Engineer: The target is a bacterial KTSC domain-containing protein, possibly just one domain of it: MPSSVIRRFSYDEAARRLRLTFVSGAVYDYDDVPPEVAKGLAQASSKGRFFGLRVRDRYPCRRVFSARQSSDARPGR

The starting binder is a nanobody: QLQLVESGGGLVQPGGSLRLSCEASGFTTFAGGMYWYRQAPGKQRELVAFILDEGNKNYADSVKGRFTISRDNAKNTVYLQMNSLRPEDTAIYYCVTHIFSLDAPKEYWGKGTPVTVSS

Predicted complex (target, then binder):
């Protein structure tokens, strides 16, 4: 059974932006995330399961950090 | 191999229309969210539109009312209908998806399809 393991997360309530760091080191921002969803993630006994049920493919996402540079810091930036 | 291939770009006059296609190949089921980005020369890449697995979609303010994103699951293809094109829409357009497997999400980008809007 595949699973995503979340190493850590942070939530910017003013921007409604949820930032997830996966155990692989990949960092993703999820936009338009309601505060109640972020609170639910914080309280979940299994954050990976909560992510799959309530966050994945329900809010738009963007990869932020894939190596030494974020995807927004491409060559010729 | 998993690939995204964009097509439908070209040269068009202001006010014209183009339909971009993004065909996903090597995927057994096309059920993920799909994102269109664009990058003009010397500019940062920007998100143009997206369509999520449950059908939720949205657009950048600069293209709302002019662009429409849609998908055809039978063809594993996502479309970007671009109407009322302006010179500032000139860019290379990329389709992007994210596949979440096991313990590592992966980001897949197409090679891009160029769009030029000029008289």
């Amino acid at each position: 059974m595949p699973s995503s393991v979340i190493r850590r997360f942070s939530y910017d309530e003013a921007a409604r932006r949820l930032r997830l760091t996966f155990v692989s080191g990949a960092v993703y921002d999820y936009d338009d995330v309601p505060p109640e969803v972020a609170k639910g993630l914080a309280q979940a006994s299994s954050k990976g399961r909560f992510f799959g049920l309530r966050v994945r493919d329900r809010y738009p996402c963007r990869r932020v950090f894939s190596a030494r540079q974020s995807s927004d810091a491409r060559p010729g930036r | 191999q998993l690939q995204l291939v964009e097509s439908g770009g070209g040269l068009v006059q202001p006010g014209g229309s183009l339909r971009l296609s993004c065909e996903a190949s090597g995927f057994t089921t096309f059920a993920g969210g799909m994102y269109w980005y664009r990058q003009a020369p010397g500019k940062q890449r920007e998100l143009v539109a997206f369509i999520l697995d449950e059908g939720n979609k949205n657009y950048a303010d600069s293209v709302k009312g002019r662009f429409t994103i849609s998908r055809d699951n039978a063809k594993n293809t996502v479309y970007l209908q671009m109407n009322s094109l302006r010179p500032e829409d000139t860019a290379i357009y990329y389709c992007v998806t994210h596949i979440f497997s096991l313990d590592a999400p992966k980001e897949y980008w197409g090679k891009g399809t160029p769009v030029t809007v000029s008289s």

How does it sit?

Analyst: All structures and effects on binding here are computed, not measured. Numbering is sequential along each chain and follows no antibody scheme.

The binder's Y35, in CDR1, rests against target P60 and C61 and hydrogen-bonds to the C61 backbone. In CDR2, F50 meets target P60, L52 lies along target R58, Y59 and P60, and D53 touches the similarly charged target D57. CDR3 gathers around target Y28: H98 hydrogen-bonds to it and touches target C61, F100 contacts it along with target F51 and R56, and P105 meets it and target F22. Binder E107 reaches target R63, and framework R45 lies against another positive residue, target R74.

Engineer: What does P105→I in CDR3 do?

Analyst: It is predicted to bind more weakly. The proline lay against target F22 and Y28, and the variant cannot be placed reliably. A compact, rigid ring may suit that aromatic surface better than a branched chain.

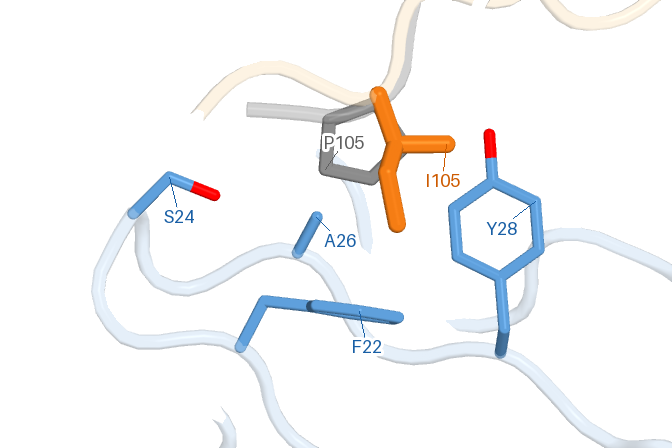
P105→I overlaid on the earlier pose, with the old side chain gray, the new one orange, and target F22, S24, A26 and Y28 blue. Each close-up shows one of several predicted models, with close polar atoms joined by dashes; the description keeps to bonds found in a majority of the models.

Engineer: And F100→W, in the same loop?

Analyst: The calculation disfavors it. Phenylalanine sat among target Y28, F51 and R56. Tryptophan may be too bulky there, though without a dependable pose that is an inference.

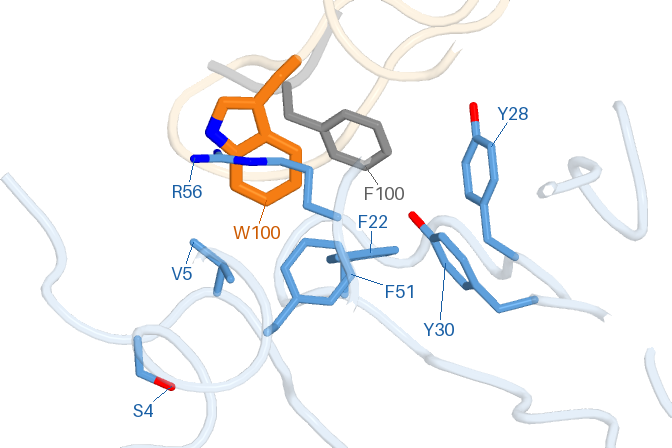
F100→W among target residues including F22, Y28, Y30, F51 and R56.

Engineer: What about N56→E in CDR2?

Analyst: It is predicted to bind worse. The asparagine only grazed target R58. A glutamate might be expected to attract that arginine, but no trustworthy pose emerges, and the contacts don't explain the loss.

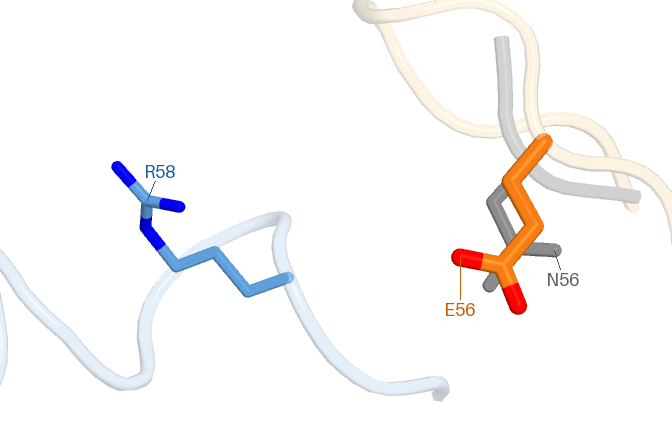
N56→E overlaid on the earlier pose beside target R58.

Engineer: How does Y35→I in CDR1 fare?

Analyst: This mutation is predicted to impair binding, so the starting design remains the incumbent. Tyrosine covered target P60 and C61 and bonded to the C61 backbone. The variant's placement is uncertain, but isoleucine has neither the ring nor the hydroxyl.

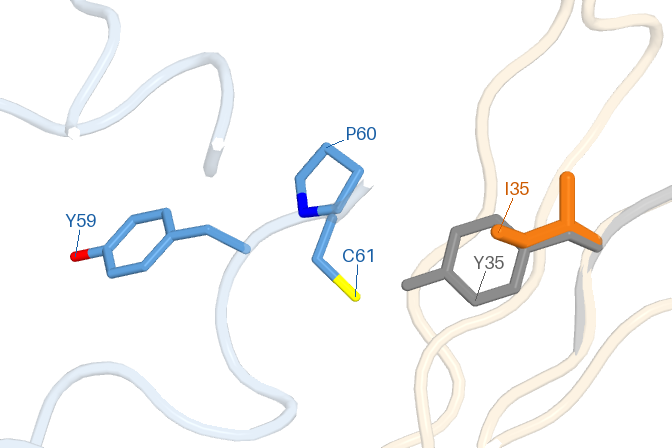
Y35→I on the earlier pose, with target Y59, P60 and C61.

Engineer: And G33→A, also in CDR1?

Analyst: It is predicted to bind much more tightly and becomes the incumbent. Glycine hardly reached target D57, whereas alanine sits against it and hydrogen-bonds to it through the binder's backbone. The methyl group adds contact and, by limiting backbone freedom, may hold the loop in a suitable shape.

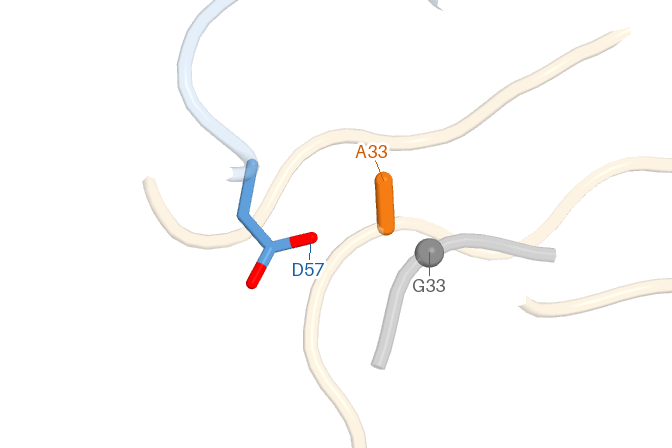
G33→A beside target D57.

Engineer: What happens with L52→Y + H98→Y, in CDR2 and CDR3?

Analyst: The pair is strongly disfavored by the calculation. Leucine lined target R58, Y59 and P60, and histidine hydrogen-bonded to target Y28. The variant has no reliable pose. Larger rings could crowd either site, and the trial doesn't separate the two.

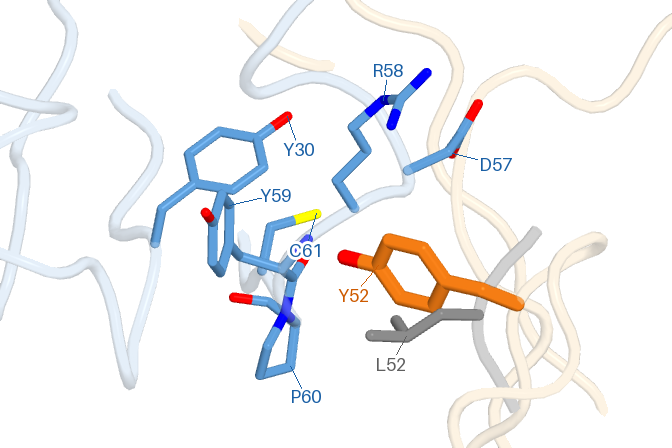
L52→Y on the earlier pose, with target Y30 and D57 through C61.

Engineer: What does Y35→F give?

Analyst: Predicted binding is far weaker, and the binder's position becomes uncertain. Phenylalanine keeps the ring that met target P60 and C61 and lacks only the hydroxyl. That suggests the hydrogen bond to the target's C61 backbone matters, which also fits the isoleucine result.

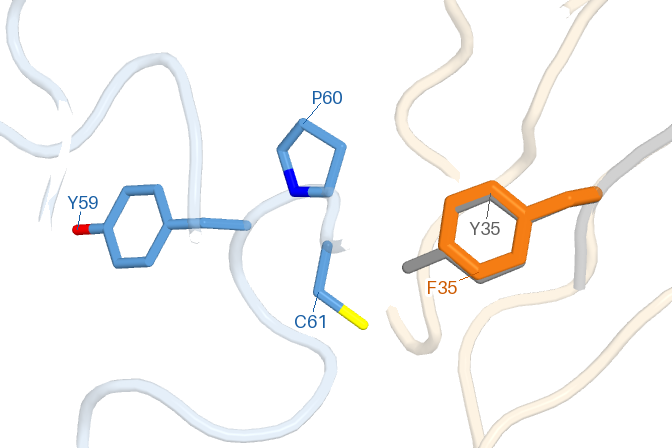
Y35→F overlaid on the earlier pose near target Y59, P60 and C61.

Engineer: And Y35→I + P105→N together?

Analyst: They are predicted to bind far worse, with no credible pose. The pair removes both the tyrosine bonded to target C61 and the proline that, in the incumbent, lies against target F22, A26 and Y28. Y35→I was already unfavorable alone, so the asparagine's share is unknown.

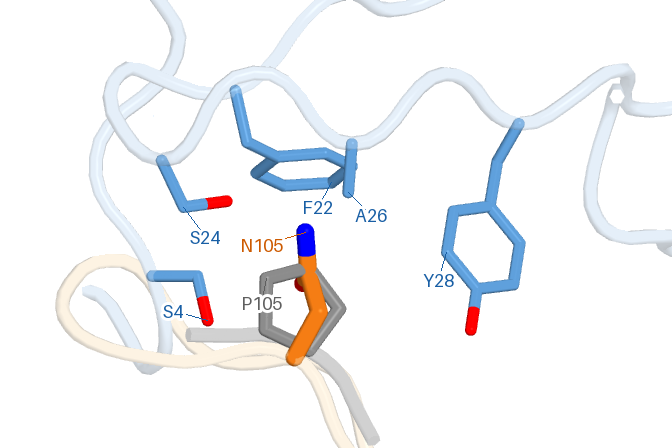
P105→N on the earlier pose, with target S4, F22, S24, A26 and Y28.

Engineer: How about E54→L + A104→D, in CDR2 and CDR3?

Analyst: The calculation favors this pair, and both mutations join G33→A in the incumbent. Binder position 54 trades a salt bridge with target R58 for nonpolar contact, plausibly along the arginine's hydrocarbon stem. Position 104 stays peripheral, brushing target S24 and A67 instead of S4 and S24. Elsewhere, binder D53 loses its close charge encounter with target D57, and binder Y35 loses its packing against target C61 but keeps the hydrogen bond. Neither mutation can be credited alone.

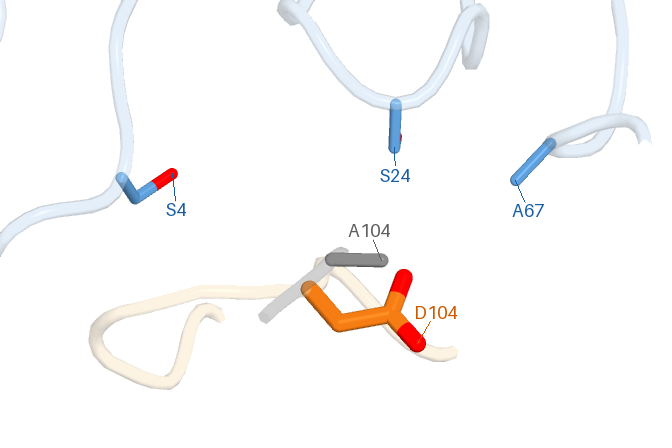
A104→D with target S4, S24 and A67.

Engineer: What does D53→N in CDR2 do?

Analyst: It is predicted to bind more weakly. In the incumbent, D53 shares a backbone-to-backbone hydrogen bond with target D57 and forms a salt bridge with target R58. Asparagine keeps the D57 contacts but loses R58, so the negative charge appears useful despite its acidic neighbor.

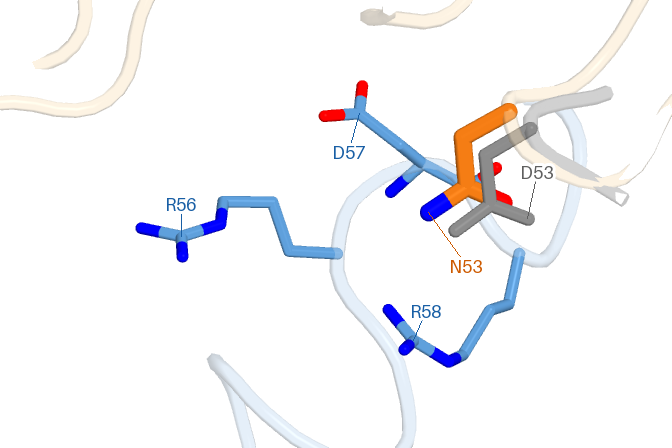
D53→N beside target R56, D57 and R58.

Engineer: And Y35→I + D53→E?

Analyst: That combination is predicted to impair binding severely and cannot be placed with confidence. Glutamate keeps the charge that paired with target R58, though at a longer reach. Losing the tyrosine's bond to target C61 could account for the result, so this says little about glutamate itself.

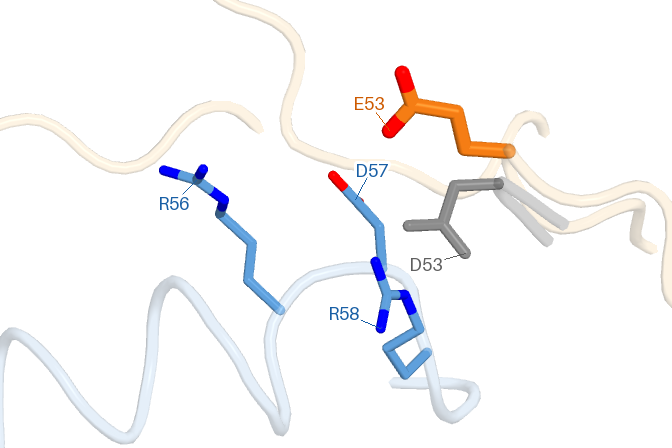
D53→E on the earlier pose, with target R56, D57 and R58.

Engineer: What comes of G32→K + F50→M, in CDR1 and CDR2?

Analyst: Much worse binding is predicted. Glycine only skimmed target D57, while phenylalanine leaned on target P60. Lysine might disturb the loop, or methionine might fit the proline poorly, but there is no dependable structure to decide between them.

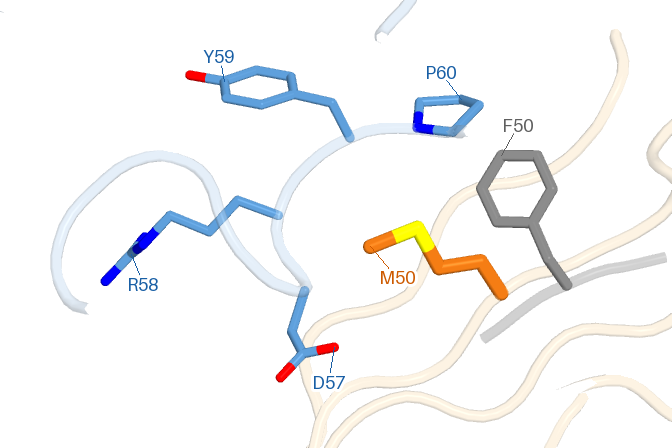
F50→M with target D57, R58, Y59 and P60.

Engineer: How does D53→Y fare?

Analyst: The calculation strongly disfavors it. Tyrosine holds no steady contact, giving up both the backbone bond to target D57 and the salt bridge to target R58. Binder L54 loses R58 too. Where asparagine removed the charge, the large ring seems also to unsettle this part of the loop.

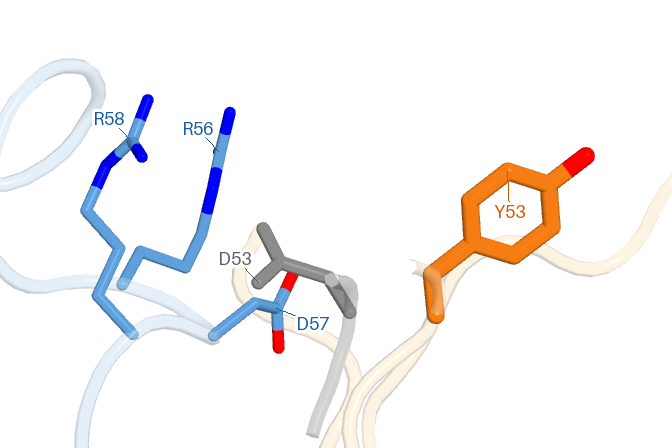
D53→Y near target R56, D57 and R58.

Engineer: And D103→G in CDR3?

Analyst: It is predicted to improve binding and is carried forward. Aspartate made only glancing contact with target S4, whereas glycine's backbone hydrogen-bonds with target S24, including to its backbone. Glycine's flexibility probably lets the loop turn closer. The gain comes even though binder D53 again sits near the like charge of target D57.

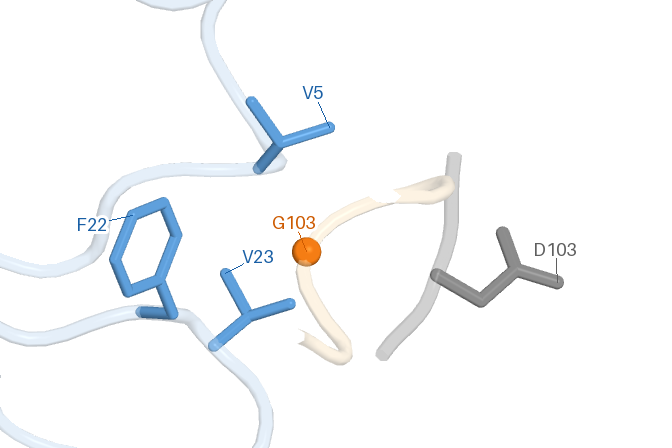
D103→G with the old binder overlaid on the new pose, near target V5, F22 and V23.

Engineer: What about L52→N + L102→Y, in CDR2 and CDR3?

Analyst: This variant is predicted to bind far more weakly, and its pose shifts. Position 52 exchanges nonpolar contact with target Y59 and P60 for a hydrogen bond to the target's D57 backbone, while binder D53 loses its hold on D57. Position 102 grazes target S3 instead of V5 and V23. Binder Y37, L47 and F50 gain contacts with target C61, P60 and R58 respectively, but these don't compensate. Losing L52 is the likelier cause, though it isn't isolated.

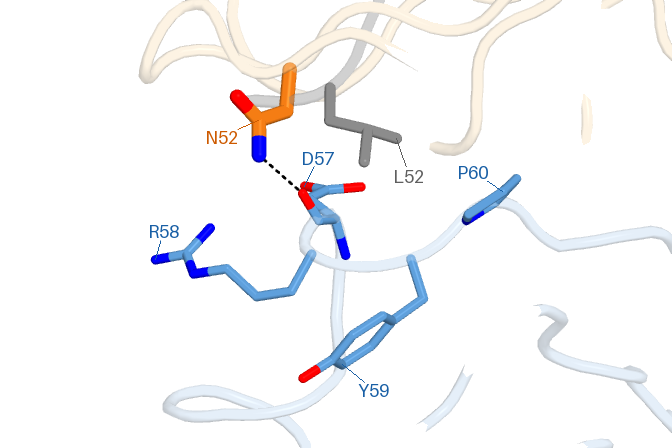
L52→N with target D57, R58, Y59 and P60.

Engineer: What does P105→I do in the present incumbent?

Analyst: It is again predicted to bind worse. Isoleucine keeps target F22 and Y28 but loses A26. Binder H98 also loses its hydrogen bond to target Y28, binder F100 leaves that ring, and binder E107 loses its packing against target R63. A new bond from binder D104 to target S24 doesn't make up for this. Proline seems to organize the surrounding loop.

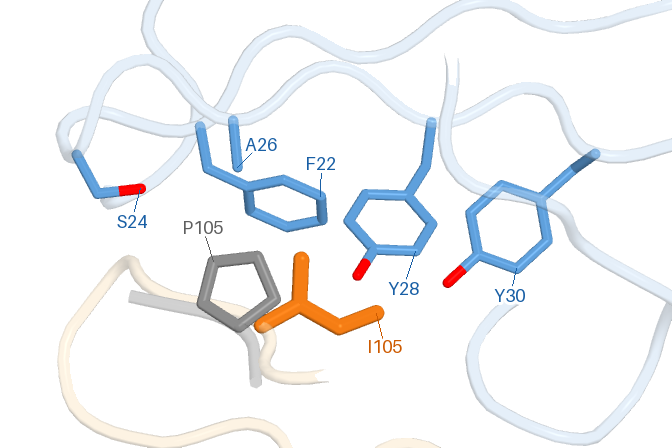
P105→I among target F22, S24, A26, Y28 and Y30.

Engineer: And H98→K + P105→I?

Analyst: These are heavily disfavored by the calculation. Lysine bonds to the target's C61 backbone but abandons histidine's contacts with target Y28. The losses seen with P105→I alone recur, although binder F100 gains target V5, and binder D104 and E107 bond to target S24 and Y28 respectively. The larger drop suggests that a flexible lysine replaces the histidine ring poorly, at least alongside I105.

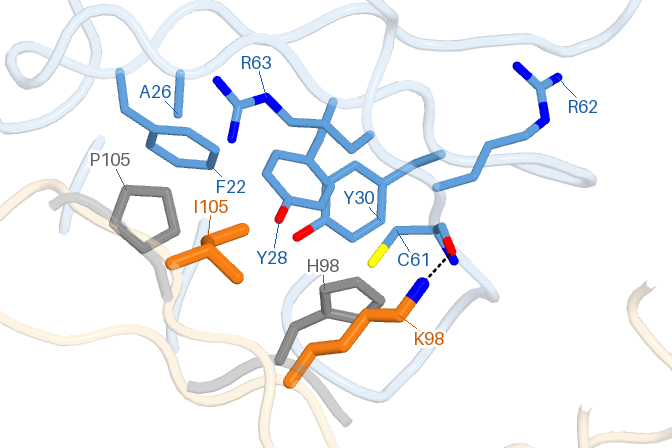
H98→K + P105→I with target residues including F22, A26, Y28, C61 and R63.

Engineer: What does F50→V do?

Analyst: Predicted binding is about the same, so the incumbent keeps F50. Valine still meets target P60, and binder L52 gains contact with target R58. An aromatic ring appears unnecessary here, since a smaller hydrophobic side chain serves similarly.

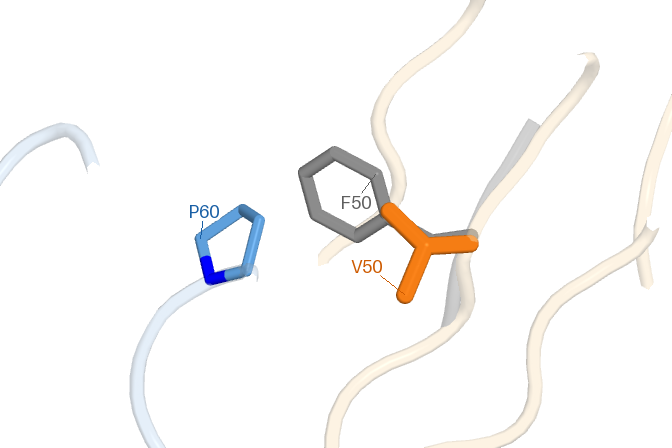
F50→V beside target P60.

Engineer: And L102→F in CDR3?

Analyst: It leaves predicted binding essentially unchanged, and L102 stays. Both side chains merely brush target V5 and V23, so the ring apparently has little to add.

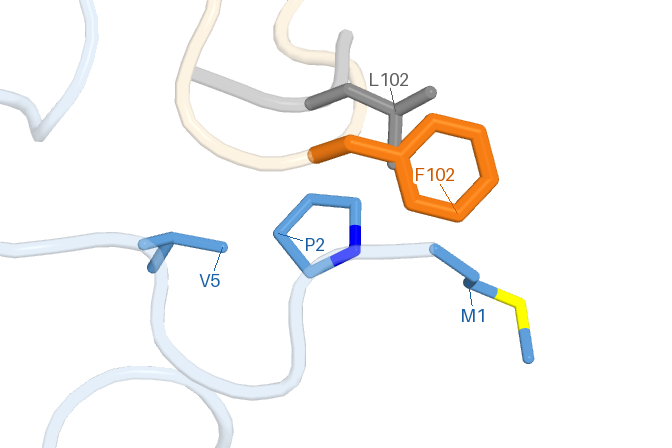
L102→F with target M1, P2 and V5.

Engineer: Which design comes out best overall?

Analyst: The one carrying G33→A + E54→L + D103→G + A104→D. It is predicted to bind much more tightly than the start, with a confidently modelled interface. Its sequence is: QLQLVESGGGLVQPGGSLRLSCEASGFTTFAGAMYWYRQAPGKQRELVAFILDLGNKNYADSVKGRFTISRDNAKNTVYLQMNSLRPEDTAIYYCVTHIFSLGDPKEYWGKGTPVTVSS

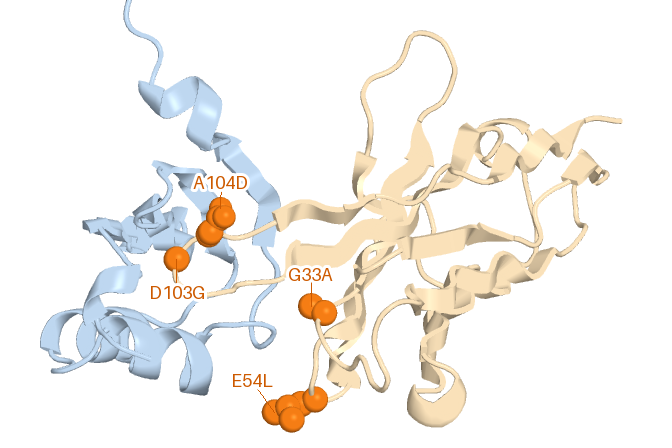
The final complex, with the target pale blue, the binder pale orange and the side chains that differ from the start as orange spheres.

Engineer: So what does this target want from a binder?

Analyst: The predictions favor covering two patches. Along target D57 to C61, they favor a binder with alanine at 33 and aspartate at 53, both bonding through their backbones to target D57, with the aspartate also pairing with target R58. They favor tyrosine at 35, whose hydroxyl can reach the target's C61 backbone, and hydrophobic side chains at 50 and 52 around target P60.

At the aromatic patch around target Y28, they favor a hydrogen-bonding histidine at 98, proline at 105, and phenylalanine at 100, which ends up among target F22, Y28, Y30, F51 and R56. Glycine at 103 brings the binder's backbone to target S24, and binder E107 forms a salt bridge with target R63. Binder L54 and D104, against target R58 and S24, are supported only as a pair.

The predictions argue against removing the hydroxyl at binder position 35, neutralizing 53, enlarging 100 to tryptophan or replacing the proline at 105. Changes at 52 and 98 also fare badly, though only combinations test them. There is more freedom at 50, which tolerates valine, and at 102, which tolerates phenylalanine.